Side-chain requirements of a minibinder against a bacterial dehydratase

The target, 3-hydroxyacyl-[acyl-carrier-protein] dehydratase from a Gemmatimonadota bacterium, posed a mixed chemical problem. Its site offered a strand edge with backbone groups available for hydrogen bonding, beside a surface where greasy side chains lay among acidic ones. A 65-residue minibinder had to accommodate both.

Target sequence: MLLVDRITEYEAGRRIVGIKNVTINEPFFQGHYPGHPVMPGVLVIEAMAQVGGLLLMDQIENCEDKVVYFMSLDNVKWRRPITPGDTIVFELELTKYRRQVCKMRGCAYVEGKLAAEADLMARIVDR

Starting binder: GFHFGLELSYDIVSKLAKLLAEFVAEQIKDSKKDYKELLRILEENKGNPNKIFKFLIKLYERFKQ

In silico complex, binder last:
């Protein structure tokens, strides 16, 4: 499921910014939590990874046979709840790329305040 | 570190390529030449999001020069 609405900044091989508007009717609010809608933290990280995945796409040489696979997370922090009416700004920076292994730092902001962060590791692998 | 198994599916990659295309279109909208090239990239590589992405990046980097 795509969790990104728009790309707002892009620097190939370095940095990308994307946004998601969070609305009350999103399917992930069902049961999470009655009377207190909060975006699941794992979905915040998944959206972050989708934005970051675009940074890896210029590294794909044989594109039909390749996929981006996020393998690990480090330094994951969920600092503030994200609720309906929020706009999340995702900022991803490539920190290392070698031998089809990529590391990125990701941040998610709401109203200019850091709501979530993670260090992500991904590979470009054959299907 | 934690293991985090997330594959970006072909459907998601296709949608992300569209978002990048929209970003690039906004950046180059006043260049008739570059906009024609953008449309060509999208039509000629329809159904191949990784190729669309590759050529979009090349166009955008050339535009920024």
């Amino acid at each position: 499921m795509l969790l990104v609405d728009r790309i707002t900044e892009y620097e190939a091989g370095r940095r990308i910014v994307g946004i998601k508007n969070v609305t009350i009717n999103e399917p992930f609010f069902q049961g999470h939590y009655p009377g207190h809608p909060v975006m699941p933290g794992v979905l915040v990280i998944e959206a972050m990874a989708q934005v970051g995945g675009l940074l890896l796409m210029d590294q794909i040489e044989n594109c039909e046979d390749k996929v981006v696979y996020f393998m690990s997370l480090d330094n994951v922090k969920w600092r503030r709840p994200i609720t309906p009416g929020d706009t999340i700004v995702f900022e991803l920076e490539l920190t290392k790329y070698r031998r089809q292994v990529c590391k990125m730092r990701g941040c998610a902001y709401v109203e200019g305040k850091l709501a979530a962060e993670a260090d992500l590791m991904a590979r470009i692998v054959d299907r | 570190g934690f293991h985090f198994g997330l594959e970006l599916s072909y459907d998601i990659v296709s949608k992300l390529a569209k978002l990048l295309a929209e970003f690039v279109a906004e950046q180059i909208k006043d260049s008739k030449k570059d906009y024609k090239e953008l449309l060509r990239i999208l039509e000629e590589n329809k159904g191949n999001p990784n190729k669309i992405f590759k050529f979009l990046i090349k166009l955008y980097e050339r535009f920024k020069q």

All structures and outcomes were computed, and none was confirmed by experiment. Mutations refer to the binder, and each variant was built on the running best, initially the starting design.

(1) In p.Glu7Ala + p.Ile12Leu + p.Lys15Met + p.Leu19Glu, the original glutamate had touched target Val67 and Tyr69, and the three first-helix residues had all met target Leu2. The predicted result was a far looser binder. No reliable pose emerged, although placing a carboxylate beside target Leu2 and Val4 may have contributed.

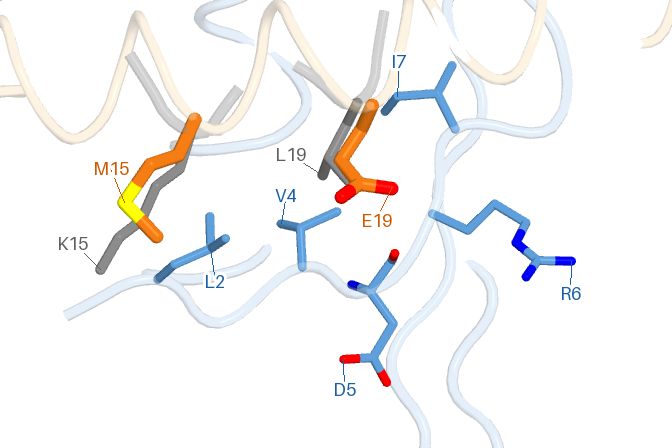
Binder p.Leu19Glu + p.Lys15Met near target Leu2 and Val4, with old side chains gray, new ones orange and target residues blue. The close-ups each come from a single predicted structure, whose polar contacts are dashed; some don't hold up in repeat predictions, and the text doesn't count them.

(2) The mutation p.Asn50Asp altered a third-helix residue that hydrogen-bonded to the backbone of target Cys63. For binding, it was predicted to be neutral. Aspartate kept that bond and added one to the backbone of target Asn62, without evident benefit.

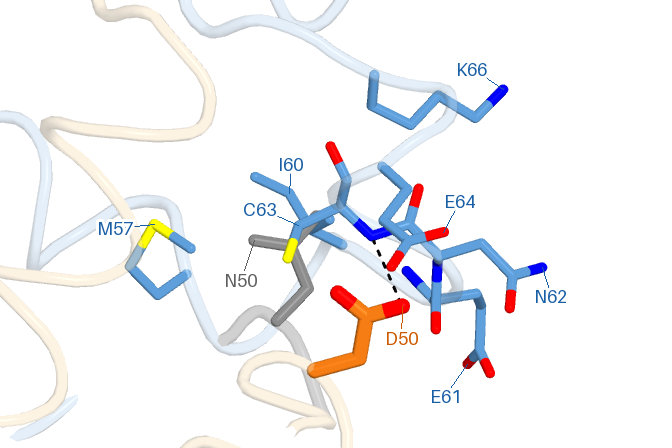
Binder p.Asn50Asp beside target Asn62 and Cys63.

(3) Applied to the same asparagine, p.Asn50Met yielded a binder modelled as equivalent to the running best. Methionine gave up the hydrogen bond and lay against target Met57 and Cys63, suggesting that nonpolar contact could substitute here.

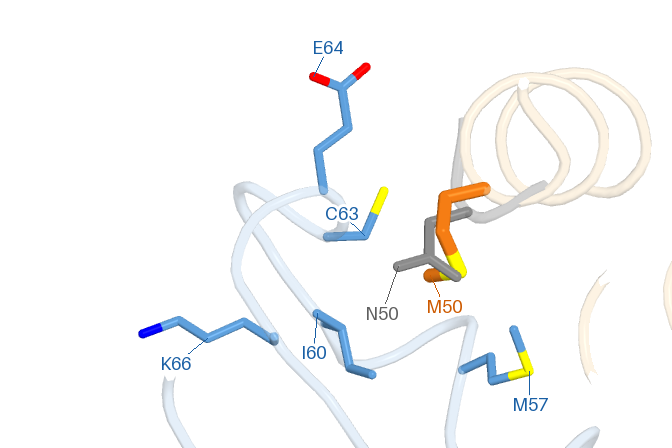
Binder p.Asn50Met beside target Met57 and Cys63.

(4) The mutation p.Tyr60His replaced a ring resting on target Tyr10. Carrying it, the binder was predicted to bind far worse. Histidine still touched Tyr10 and bonded to its backbone, but binder Ile57 lost that residue. The larger ring probably supported this patch better.

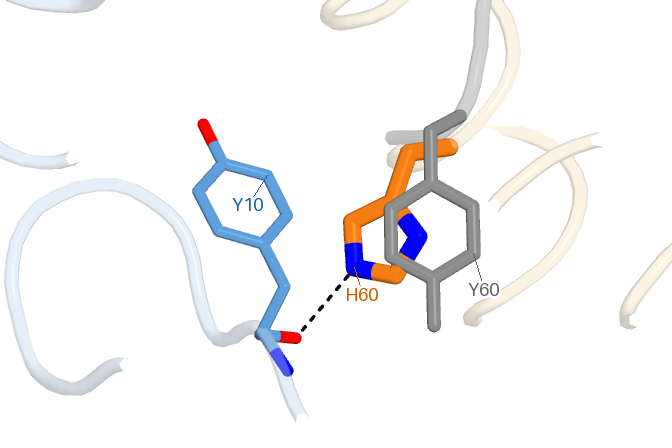
Binder p.Tyr60His beside target Tyr10.

(5) In p.Gly1Val + p.Phe4Ile + p.Glu7Asp + p.Leu16Arg, the first three positions had lined the target's strand edge, with binder Phe4 against target Ile45, Phe70 and Leu73. Binder Leu16 had covered target Leu2, Gln50 and Leu54. The set left the predicted hold far looser, with no dependable pose. Losing the ring and putting charge into a greasy patch were both plausible causes.

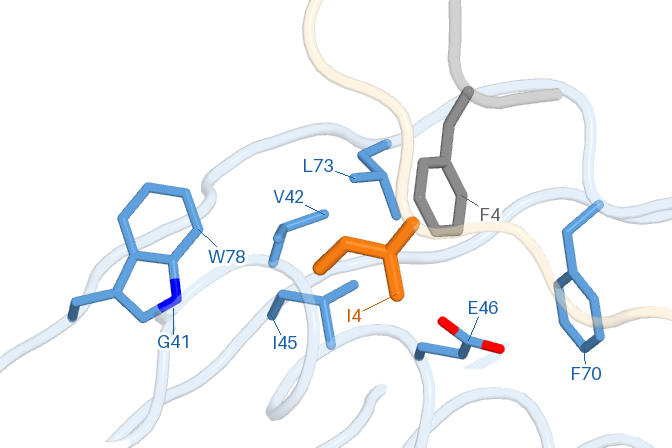
Binder p.Phe4Ile, with the variant laid onto the earlier pose, near target Ile45, Phe70 and Leu73.

(6) The mutation p.Phe53Met changed a residue lying on target Leu54 and Met57. Once it was introduced, the binder became tighter in the prediction, and this variant became the running best. Methionine kept both contacts, while binder Leu20 shifted from target Tyr10 to Leu54 and binder Asn50 bonded to the backbone of target Lys66. A slimmer side chain perhaps let the helices settle better.

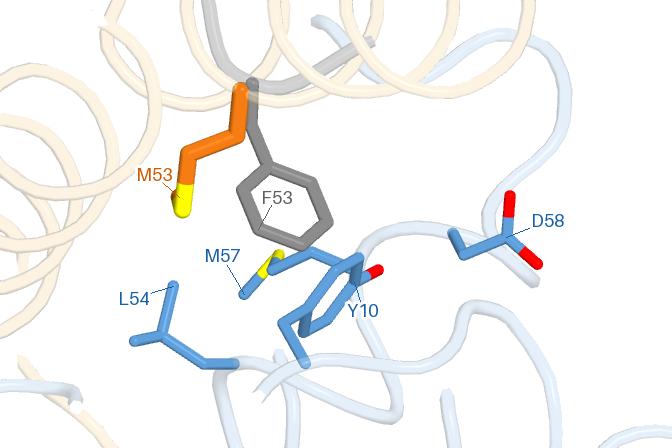
Binder p.Phe53Met beside target Leu54 and Met57.

(7) The variant p.Phe2Leu + p.Glu7Gln + p.Phe23Tyr + p.Asn48Val changed residues touching, respectively, target Leu73 and Val76, Tyr69, Ile7 through Tyr10, and, faintly, Glu64. Its computed binding was far looser. Binder Leu2 kept only the backbone bond, Tyr23 retained the old contacts, and Lys51 lost a salt bridge to target Glu64. No single cause could be isolated.

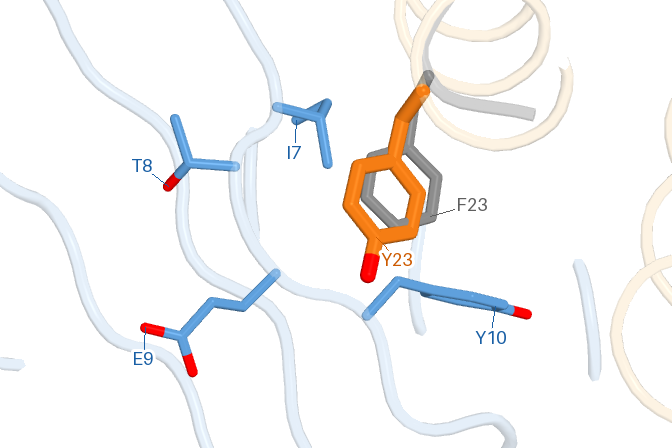
Binder p.Phe23Tyr beside target Ile7, Thr8, Glu9 and Tyr10.

(8) In p.Leu6Phe + p.Glu7Arg + p.Asn50Gln + p.Met53Ser, the first two residues had touched target Glu46 and Tyr69, and the last two had shared target Met57. The combination was predicted to be detrimental. Binder Phe6 and Gln50 gained contacts, but Ser53 no longer reached target Leu54. A hydroxyl may have suited that nonpolar surface poorly.

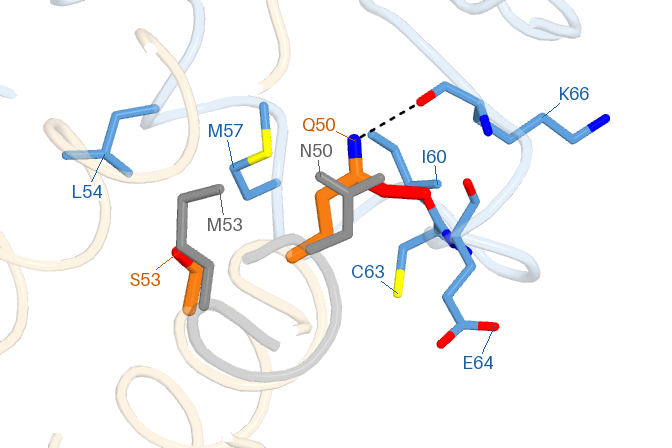
Binder p.Asn50Gln + p.Met53Ser near target Leu54, Met57 and Cys63.

(9) The set p.Leu6His + p.Val13Ile + p.Asn50Tyr + p.Glu61Lys replaced residues at target Glu46, the fringe of Met57, Cys63 and Ala12, respectively. It yielded a binder predicted to be tighter and was carried forward. Binder His6 hydrogen-bonded to target Glu46, Tyr50 spread across target Met57, Cys63 and Lys66, and Lys61 formed a salt bridge with target Asp58. Better pairing with the acids was a likely, though unisolated, contribution.

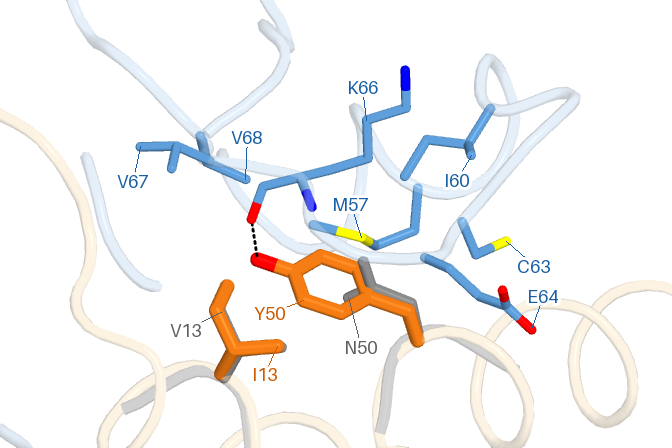
Binder p.Asn50Tyr + p.Val13Ile near target Met57, Cys63 and Lys66.

(10) In p.Gly5Arg + p.Leu16Thr + p.Tyr50Val + p.Lys54Leu, the glycine had skimmed the target strand, the leucine had covered target Leu2, Gln50 and Leu54, and the last two had met target Cys63. This binder was expected to bind far worse. Binder Arg5 bonded to target Tyr69, but Thr16 retained only target Leu54 and Val50 only target Cys63. Reduced packing probably outweighed the new bond.

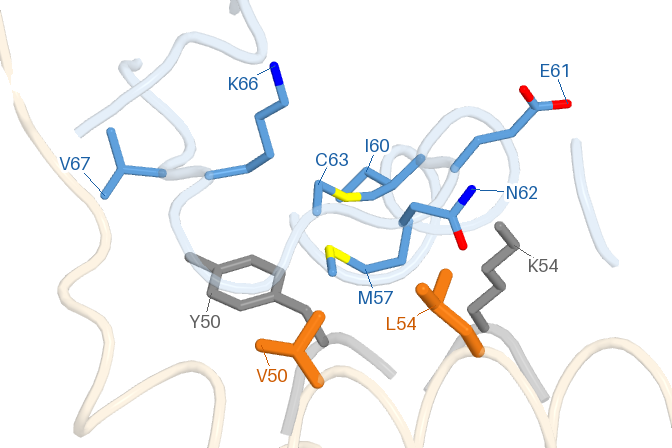
Binder p.Tyr50Val + p.Lys54Leu near target Met57, Ile60 and Cys63.

(11) In p.His6Phe + p.Leu8Ala + p.Ile13Ser + p.Lys15Arg, the first two residues had paired with the backbone of target Phe70 and Val68, while the others had grazed target Met57 and touched target Leu2. The mutations left the modelled hold far looser. Positions 6, 8 and 13 lost stable contact, and backbone bonds from binder Phe2 and Phe4 vanished. Removing the leucine may have unseated the strand.

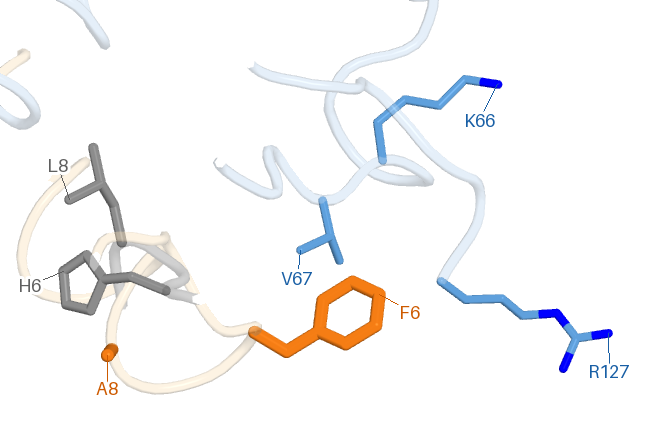
Binder p.His6Phe + p.Leu8Ala, with the old binder laid onto the new pose, near target Lys66, Val67 and Arg127.

(12) The mutation p.Ala17Val enlarged a first-helix residue with no lasting target contact. The binder became neither tighter nor weaker in the prediction. Valine only brushed target Leu54 and Met57, apparently too lightly to matter.

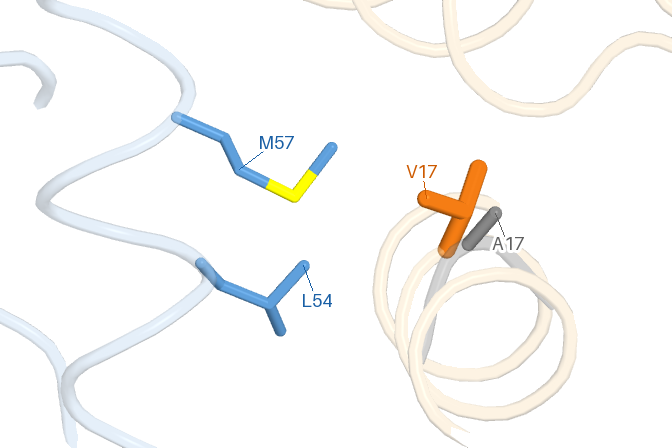
Binder p.Ala17Val near target Leu54 and Met57.

(13) The mutation p.Phe2Tyr modified a residue whose backbone bonded to target Leu73. Predicted binding was on par with the running best. Tyrosine kept the bond and leaned on Leu73, so the hydroxyl seemed to be tolerated.

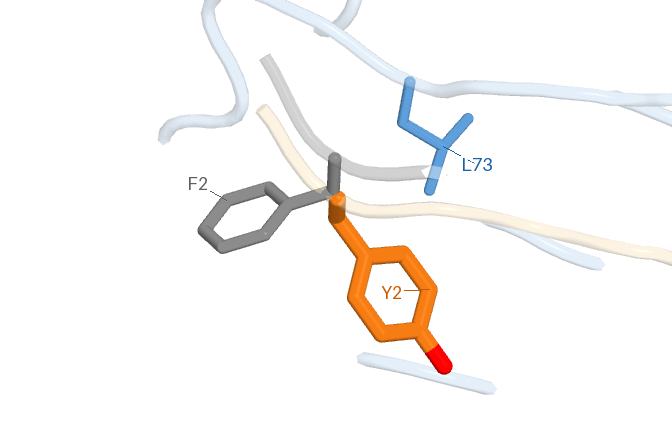
Binder p.Phe2Tyr beside target Leu73.

(14) The set p.Gly1Tyr + p.Ile12Gln + p.Tyr50Leu + p.Ile57Phe altered contacts with, respectively, target Asp74; Met1, Leu2 and Gln50; Met57, Cys63 and Lys66; and Tyr10, Met57 and Asp58. It was computed to be strongly detrimental. Binder Phe57 additionally reached target Leu54, but Gln12 traded its packing for a backbone bond to target Met1, and Leu50 touched only target Glu64. Binder Leu8 also lost its bond to target Val68, suggesting disturbed strand pairing.

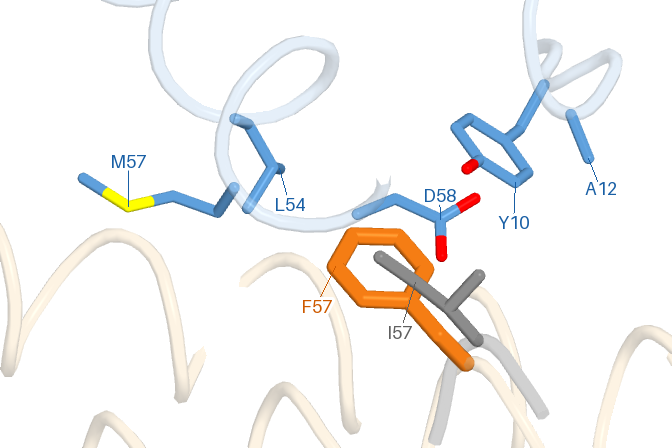
Binder p.Ile57Phe near target Tyr10, Leu54, Met57 and Asp58.

(15) In p.Asp11Glu + p.Ala17Val + p.Met53Ala + p.Ile57Val, the first two residues had lacked stable contacts. The last two had shared target Met57, with the isoleucine also touching target Tyr10 and Asp58. The set yielded a tighter predicted binder, the new running best. Binder Ala53 kept target Met57, Val57 kept target Asp58, and Leu16 gained target Val4. Since p.Ala17Val alone had been neutral and binder Glu11 made no stable contact, reduced third-helix bulk was a plausible explanation.

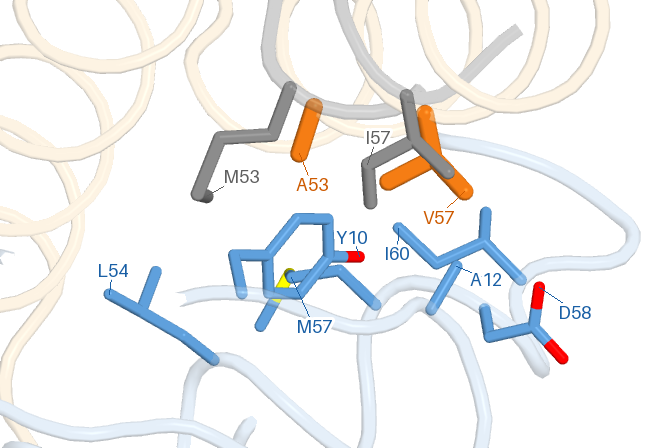
Binder p.Ile57Val + p.Met53Ala near target Leu54, Met57 and Asp58.

(16) In p.Glu7Gly + p.Ile12Leu + p.Leu19Asn + p.Leu39Glu, the first residue had touched target Val67, the next two had covered the target's N-terminal segment, and the last had no stable contact. Carrying these mutations, the binder was predicted to bind far worse. Binder Leu12 lost target Met1, and Asn19 exchanged packing for a bond to the backbone of target Val4. Thinner nonpolar cover and a more flexible strand may both have contributed.

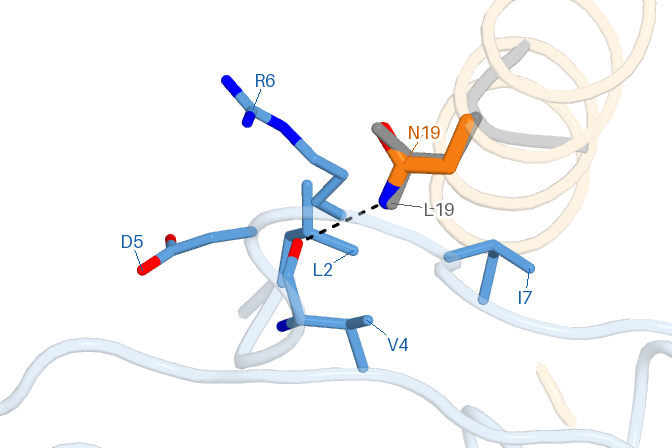
Binder p.Leu19Asn near target Leu2, Val4 and Asp5.

(17) The mutation p.Asn48Leu changed a loop residue that grazed target Cys63. It left the predicted hold about as it was. Leucine found no stable partner, consistent with a peripheral position.

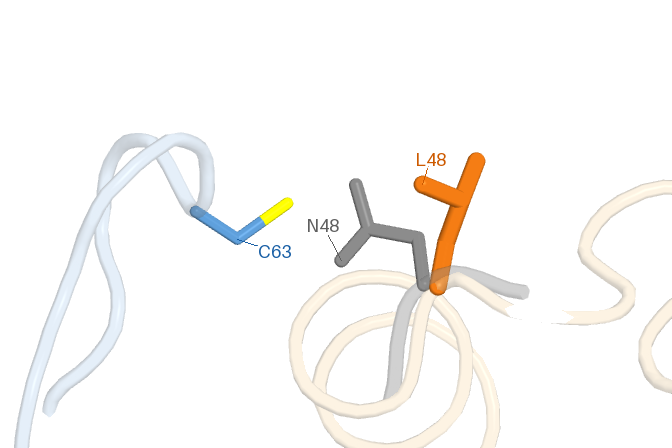
Binder p.Asn48Leu near target Cys63.

(18) The set p.Leu8Met + p.Lys15Arg + p.Leu19Ile + p.Lys51Asp replaced residues touching, respectively, target Gln50 and Phe70, Leu2, Val4 and Asp5, and Cys63. Once it was introduced, the binder became weaker in the prediction. Binder Met8 and Ile19 broadened their contacts, while Phe2 stopped resting on target Leu73. These changes did not clearly explain the decline.

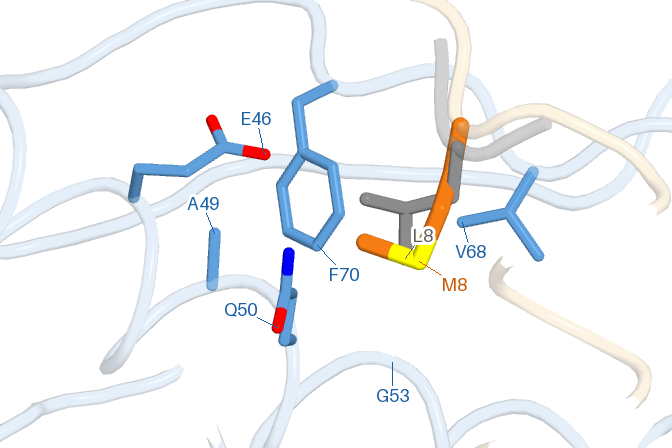
Binder p.Leu8Met near target Gln50, Val68 and Phe70.

The best design overall was variant 15, which accumulated the changes from variants 6, 9 and 15. It had a confidently modelled interface and was predicted to bind far better than the start.

Final binder: GFHFGHELSYEIISKLVKLLAEFVAEQIKDSKKDYKELLRILEENKGNPYKIAKFLVKLYKRFKQ

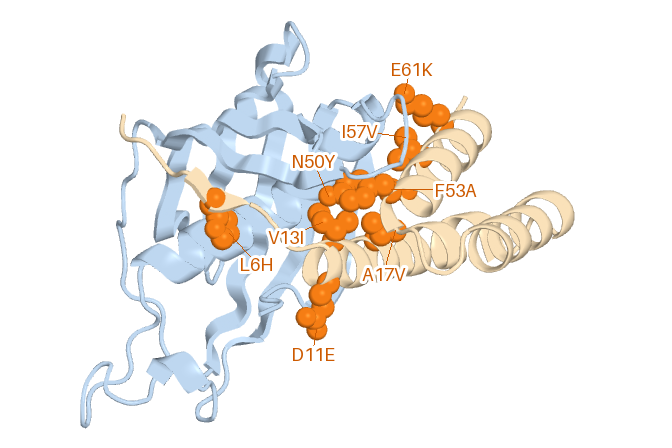
The final complex, with the target pale blue, the binder pale orange and side chains differing from the start as orange spheres.

The predictions favored a binder whose N-terminal segment paired with the target backbone from Val68 to Leu73, with Phe4 and Leu8 against target Phe70 and a hydrogen-bonding His6 at target Glu46. On the first helix, they favored nonpolar Ile12, Leu16, Leu19 and Leu20 over target Leu2, Val4 and Leu54, and Phe23 along target Ile7 to Tyr10. On the third, they favored Tyr60 on target Tyr10, compact nonpolar residues at 53 and 57, and Lys61 near target Asp58. Binder position 50 accepted varied chemistry, as did the peripheral 48.

The clearest change to avoid was histidine at binder position 60. Polar residues at 12, 16 or 19, alanine at 8 and replacement of Glu7 also accompanied predicted losses, although only in combinations, which left their individual costs uncertain.